The target is a GST N-terminal domain-containing protein from Panagrolaimus.

Target sequence: MPEYELLYLHLGIRATPIRLMLTYLGIPFKDTTFDRKKEWPLLKPSLPFGHCPVLVIDKTTKIAQTVAIMHFLAKEHGLEPEGNLNQAFAEMFAHQCQDAFMAIRPWIRII

Starting minibinder sequence: MSLPPFGFYALFFLLEALEALRYAVEELERRRRDGGDDDDEELRELERTVQPVARQLLRVMKMMQDAANSR

Predicted structure:
């Protein structure tokens, strides 16, 4: 079984879809968060696009972007829908929900 | 699993968005109770955000239900 580490900024108590999926699947992972002021500037240059979340696989491979990470985990752990059309719907719904979240995010990031 | 496969992992995104919407609605209600000031631009911006987001998430849920029923 691959070893997973989730890299995320310390932004509060809200769960992410990635944590929810890993917990649902019963998959252990190292949940590593970074302080925005002291630790983040040192970490940022080492990330694929300078953003979190990042999933680290077997201590070497890094995948950025929440939707890409979720798609990878779904394929690896049996949550990927069958067929191209169903996979397109899953991506469509995931992106619409992400857009909705991002529109609200400025109001909840300090909580 | 009996859950519809095309929408299953999308449910985790939906849950996150719904929780965010809940926090936003609670913040809106708090500001209405505490402020009531017609010049509160943050309150107006929050009001302009909440309803379209809620409508969009309801549309996603409806489309997921329709797709599951037709497949």

All structures and outcomes are computed rather than measured, with each effect drawn from a comparison of predicted interfaces.

## Candidate 1: Met64 and Arg71

Changing binder Met64 to Leu and Arg71 to Leu gives a much poorer predicted binder than the parent, here the starting design. Leu64 still meets target Phe93, but Leu71 cannot make arginine's hydrogen bond to target Asn86. That loss, along with reduced packing on the binder's second helix, may explain the drop.

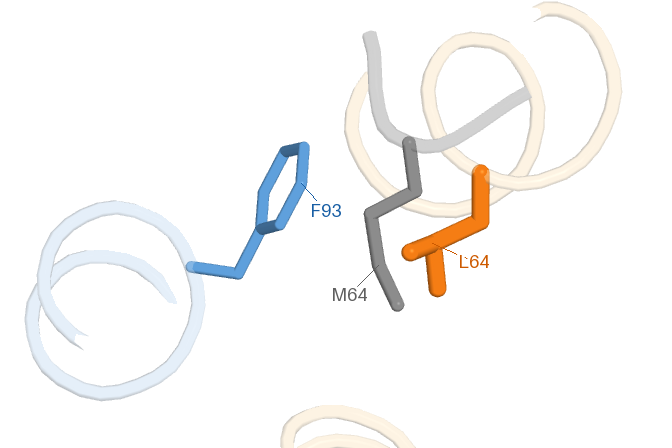
Met64 to Leu beside target Phe93, with the old side chain gray, the new one orange and target residues blue. Only one of the repeated predictions is pictured each time, with dashes for its possible hydrogen bonds; a bond that most other predictions lack is treated as absent in the text.

## Candidate 2: Leu14, Leu46 and Gln56

With Leu14 to Val, Leu46 to Tyr and Gln56 to His, the design is predicted to bind much more weakly. The parent's leucines rest on target Cys97 and Trp107, respectively. The candidate cannot be placed reliably on the target, so its contacts offer no explanation.

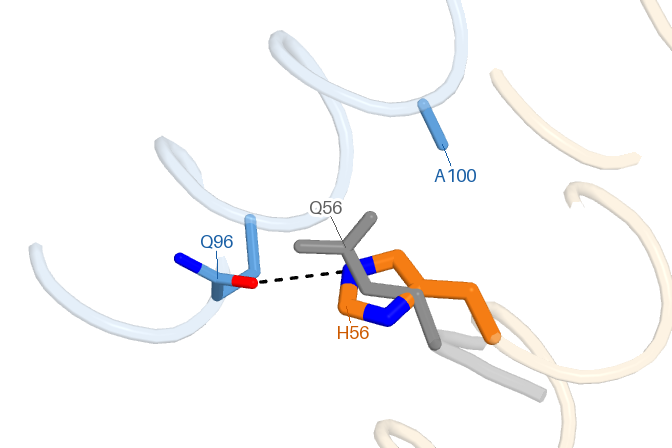
Gln56 to His near target Gln96 and Ala100.

## Candidate 3: Phe12 and Leu46

Phe12 to Leu with Leu46 to Val is predicted to destabilize the complex greatly. From the binder's first helix, Phe12 fills a hydrophobic patch of target Pro17, Leu20, Met21, Tyr24 and Met70. The smaller leucine misses Tyr24, while Val46 still reaches target Trp107. Both sites may be underfilled.

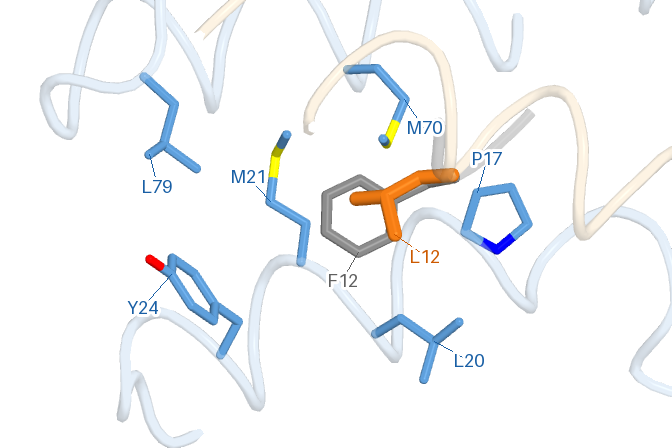
Phe12 to Leu among target Pro17, Leu20, Met21, Tyr24 and Met70.

## Candidate 4: Leu21, Met63 and Met64

Leu21 to Ile, Met63 to Trp and Met64 to Leu make binding far less likely, by the model. In the parent, Leu21 touches target Ile104 and both methionines lie against target Phe93. Flexible chains may suit that ring, but the new binding geometry is too uncertain to tell.

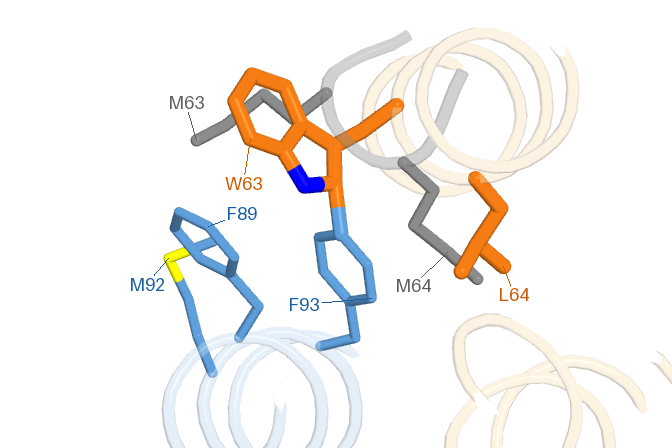
Met63 to Trp and Met64 to Leu near target Phe89, Met92 and Phe93.

## Candidate 5: Ala10 and Glu16

Ala10 to Leu with Glu16 to Lys yields a much poorer predicted binder. No dependable arrangement of the complex emerges. Leucine could crowd target Ala90, Phe93 and Ala94, which alanine only grazes, while lysine reverses the charge beside target Pro17 and Phe101.

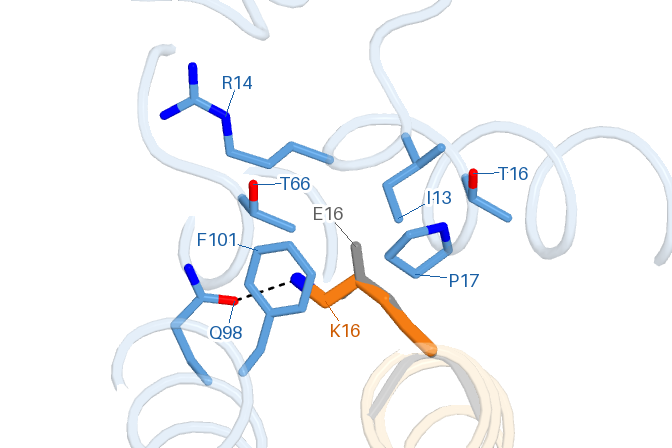
Glu16 to Lys near target Arg14, Pro17 and Phe101.

## Candidate 6: Leu14 and Glu45

The design carrying Leu14 to Ile and Glu45 to Gln is predicted to bind much more weakly. The two positions keep their respective target partners, Cys97 and Trp107, so the contacts do not explain the result.

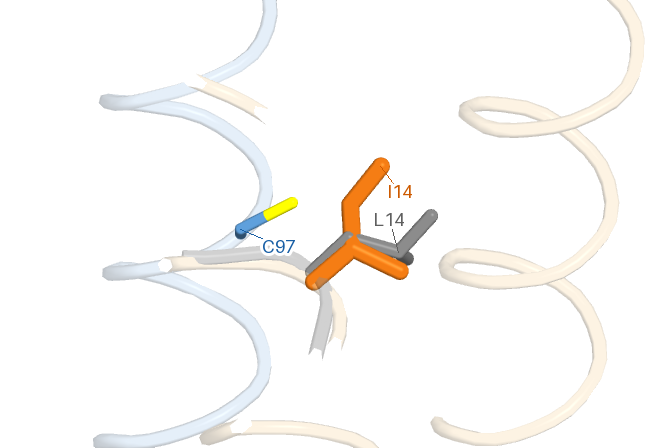
Leu14 to Ile beside target Cys97.

## Candidate 7: Phe6 and Tyr9

Phe6 to Leu and Tyr9 to His are predicted to destabilize the complex. In the binder's opening loop, residue 6 shifts from target Phe93 to Asn86 and Phe89. Binder His9 keeps target Met21 and Ala74 but loses Met70 and Ala90, suggesting that a smaller, more polar ring covers this surface less well.

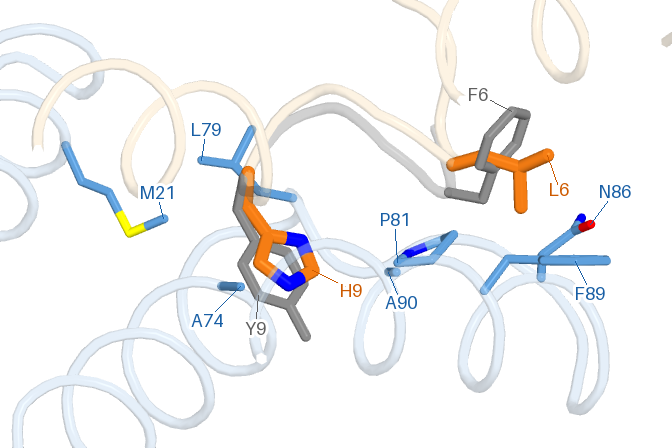
Tyr9 to His and Phe6 to Leu near target Met21, Ala74, Asn86 and Phe89.

## Candidate 8: Ala10, Leu57 and Val60

Ala10 to Ile, Leu57 to Gln and Val60 to Phe produce a far poorer predicted binder, so the starting design remains the parent. Ile10 and Phe60 both press on target Phe93, and Gln57 hydrogen-bonds to target Gln96. However, binder Leu14 and Met64 lose their contacts, perhaps displaced by the added bulk.

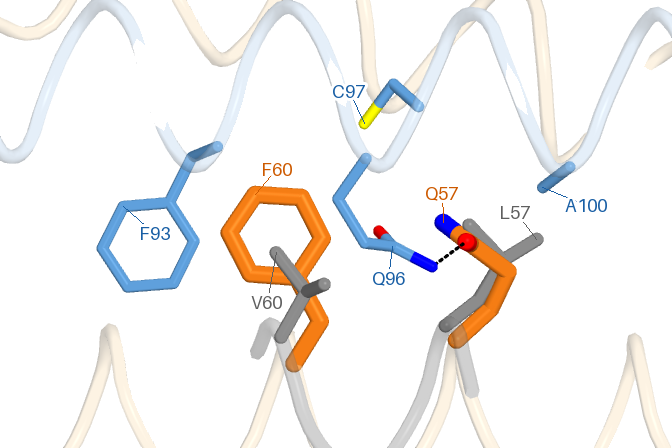
Val60 to Phe and Leu57 to Gln near target Phe93, Gln96, Cys97 and Ala100.

## Candidate 9: Phe13, Thr49 and Ala67

With Phe13 to Met, Thr49 to Asp and Ala67 to Val, the design is predicted to bind much more tightly and becomes the parent. Flexible Met13 trades target Val67 and Met70 for Gln98. Asp49 leaves target Ala103 to hydrogen-bond with Trp107, whose ring NH suits a carboxylate. Binder Val67 reaches target Phe89 and Phe93, where alanine has no lasting contact. Any of the three may contribute.

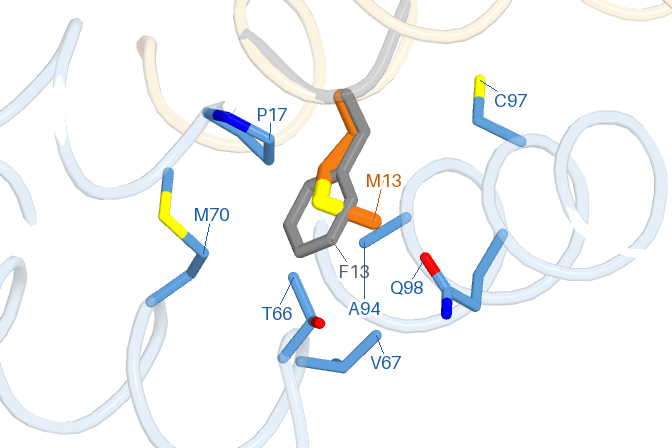
Phe13 to Met among target Pro17, Thr66, Ala94, Cys97 and Gln98.

## Candidate 10: Glu16, Glu19 and Glu42

Glu16 to Gln, Glu19 to Gln and Glu42 to Leu make binding less likely, by the model. Gln16 gains a hydrogen bond to the backbone of target Arg14, but Gln19 lets go of target Ile13 and Ala15, and binder Tyr23 loses its bond to the backbone of target Arg109. Removing negative charge near target Arg14 may also matter.

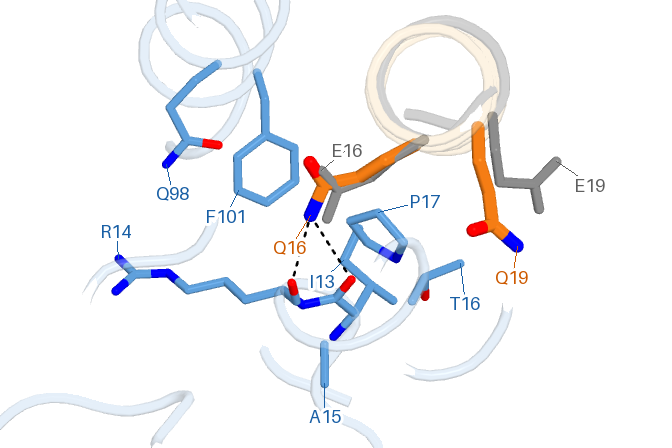
Glu16 to Gln and Glu19 to Gln near target Ile13, Arg14, Ala15 and Phe101.

## Candidate 11: Glu16, Ala17 and Glu42

Glu16 to Asp, Ala17 to Glu and Glu42 to Lys are predicted to destabilize the complex severely. Asp16 forms a salt bridge with target Arg14 but no longer reaches Phe101. Binder Glu17 lies against target Cys97 and Phe101, where burying a charge may cost more than its new hydrogen bond to the backbone returns.

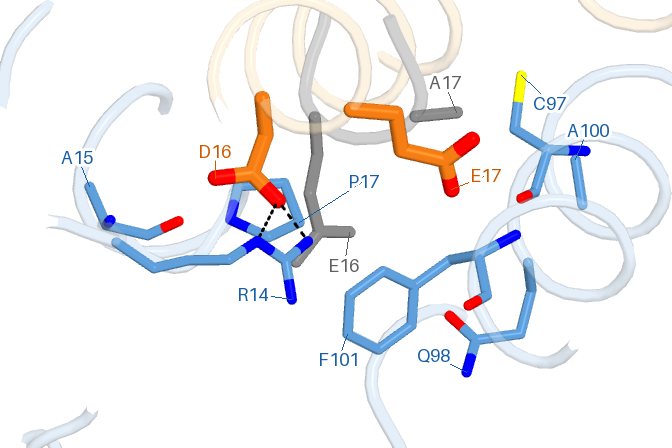
Glu16 to Asp and Ala17 to Glu near target Arg14, Cys97 and Phe101.

## Candidate 12: Leu14, Met64 and Val67

Combining binder Leu14 to Ile, Met64 to Trp and Val67 to Phe gives a much poorer predicted binder. Ile14 and Trp64 keep their partners, but Phe67 holds only target Phe89, losing Phe93. The larger rings may fit this aromatic surface badly, though Ile14, shared with candidate 6, could also be responsible.

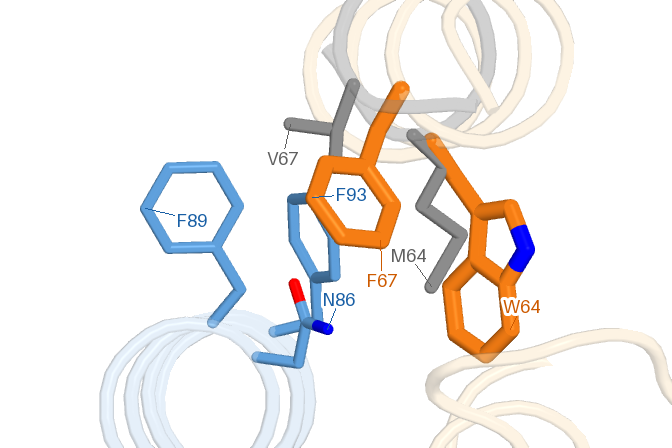
Val67 to Phe and Met64 to Trp near target Asn86, Phe89 and Phe93.

## Candidate 13: Phe12, Gln56 and Arg71

Phe12 to Met, Gln56 to Ser and Arg71 to Tyr leave predicted binding about unchanged, and the parent stays. Met12 loses target Pro17 but, unlike leucine, retains Tyr24. Ser56 hydrogen-bonds to target Gln96, and Tyr71 preserves the bond to target Asn86. The substitutions may each be tolerated, or their effects may cancel.

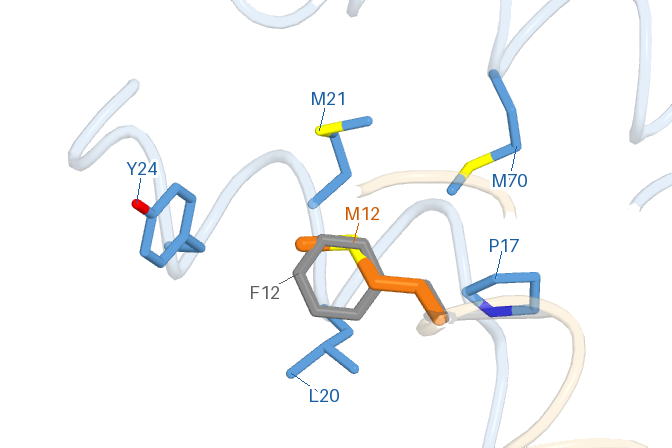
Phe12 to Met among target Pro17, Leu20, Met21, Tyr24 and Met70.

## Candidate 14: Phe6, Glu16 and Arg71

After Phe6 to Pro, Glu16 to Leu and Arg71 to Lys, the design is predicted to bind more weakly. Residue 6 leaves target Phe89, Ala90 and Phe93 for Pro81 and Asn86. Leu16 keeps target Pro17 and Phe101 but carries no charge, and Lys71 drops the hydrogen bond to target Asn86. Each is a plausible cost.

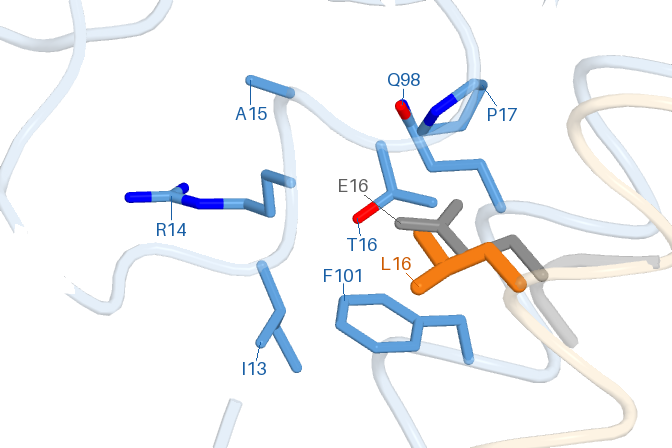
Glu16 to Leu near target Ile13, Arg14, Pro17 and Phe101.

## Candidate 15: Phe12 and Leu46

Phe12 to Tyr with Leu46 to Ser makes binding much less likely, by the model. Tyr12 loses target Tyr24, possibly because its hydroxyl suits the hydrophobic patch poorly. Ser46 still touches target Trp107 but offers little nonpolar surface.

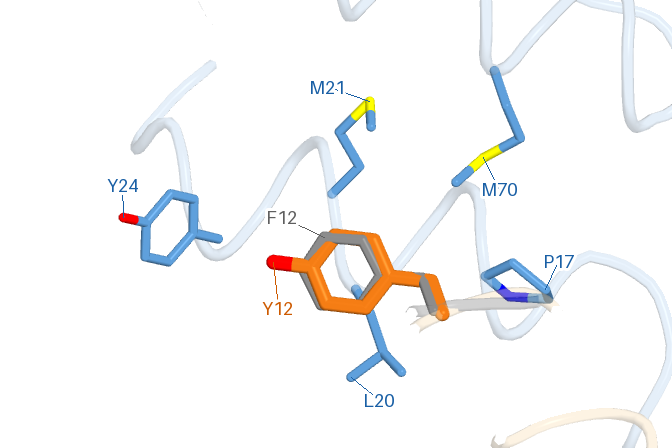
Phe12 to Tyr among target Pro17, Leu20, Met21, Tyr24 and Met70.

## Candidate 16: Phe8 and Ala10

Phe8 to Pro and Ala10 to Pro are predicted to stabilize the complex, and this candidate becomes the parent. Residue 8 moves from target Tyr24 to Leu79, while Pro10 settles against target Ala90 and Phe93, which alanine only brushes. Proline is often tolerated in a helix's first turn, and its compact ring may fit position 10 better than leucine or isoleucine.

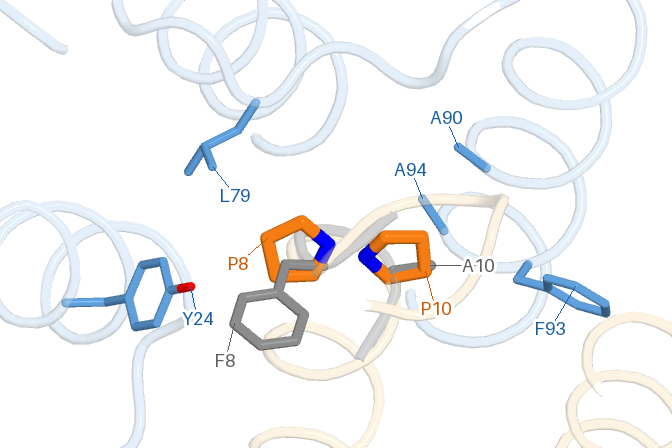
Ala10 to Pro and Phe8 to Pro near target Tyr24, Leu79, Ala90 and Phe93.

## Candidate 17: Ala17 and Glu45

Ala17 to Pro with Glu45 to Arg gives a poorer predicted binder. Pro17 gains packing against target Cys97, Ala100 and Phe101, and Arg45 stays on target Trp107, but binder Pro10 loses target Phe93. This proline sits deeper in the helix, where its missing backbone NH may distort the structure.

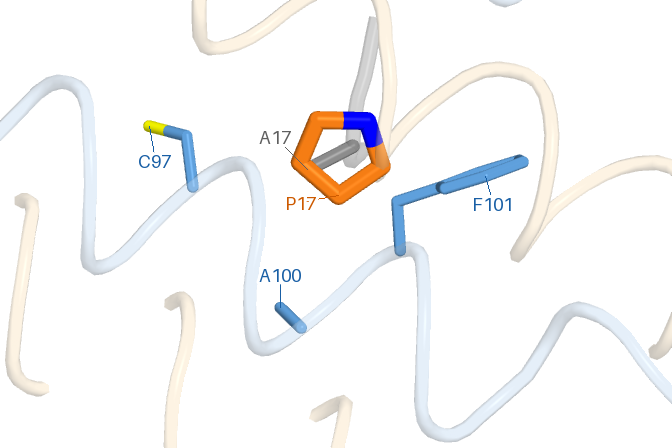
Ala17 to Pro near target Cys97, Ala100 and Phe101.

## What the predictions favor

Candidate 16 is the best design overall and a far better predicted binder than the start. It carries Phe8 to Pro, Ala10 to Pro, Phe13 to Met, Thr49 to Asp and Ala67 to Val.

Final sequence: MSLPPFGPYPLFMLLEALEALRYAVEELERRRRDGGDDDDEELRELERDVQPVARQLLRVMKMMQDVANSR

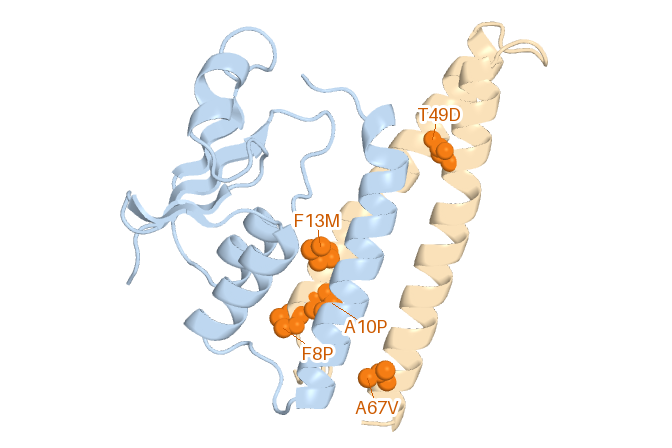
The final complex, with the target pale blue, the binder pale orange and side chains that differ from the start as orange spheres.

Because substitutions always come in groups, preferences at single positions are inferences. In and just before the binder's first helix, the predictions favor aromatic Phe6, Tyr9 and Phe12 against hydrophobic target surfaces, with methionine a possible alternative at 12. They also favor prolines at 8 and 10, flexible Met13, Leu14, and a long acidic side chain at 16.

On the second helix, they favor hydrophobic Leu46 and a hydrogen-bond acceptor at 49 for target Trp107, and Met63, Met64 and compact Val67 around target Phe93. Binder position 71 appears to want a hydrogen-bonding partner for target Asn86.

The predictions disfavor designs with leucine or tyrosine at binder position 12, beta-branching at 14, charge or proline at 17, or large rings at 60, 63, 64 and 67. Across the interface, they tend to favor a close fit over added bulk.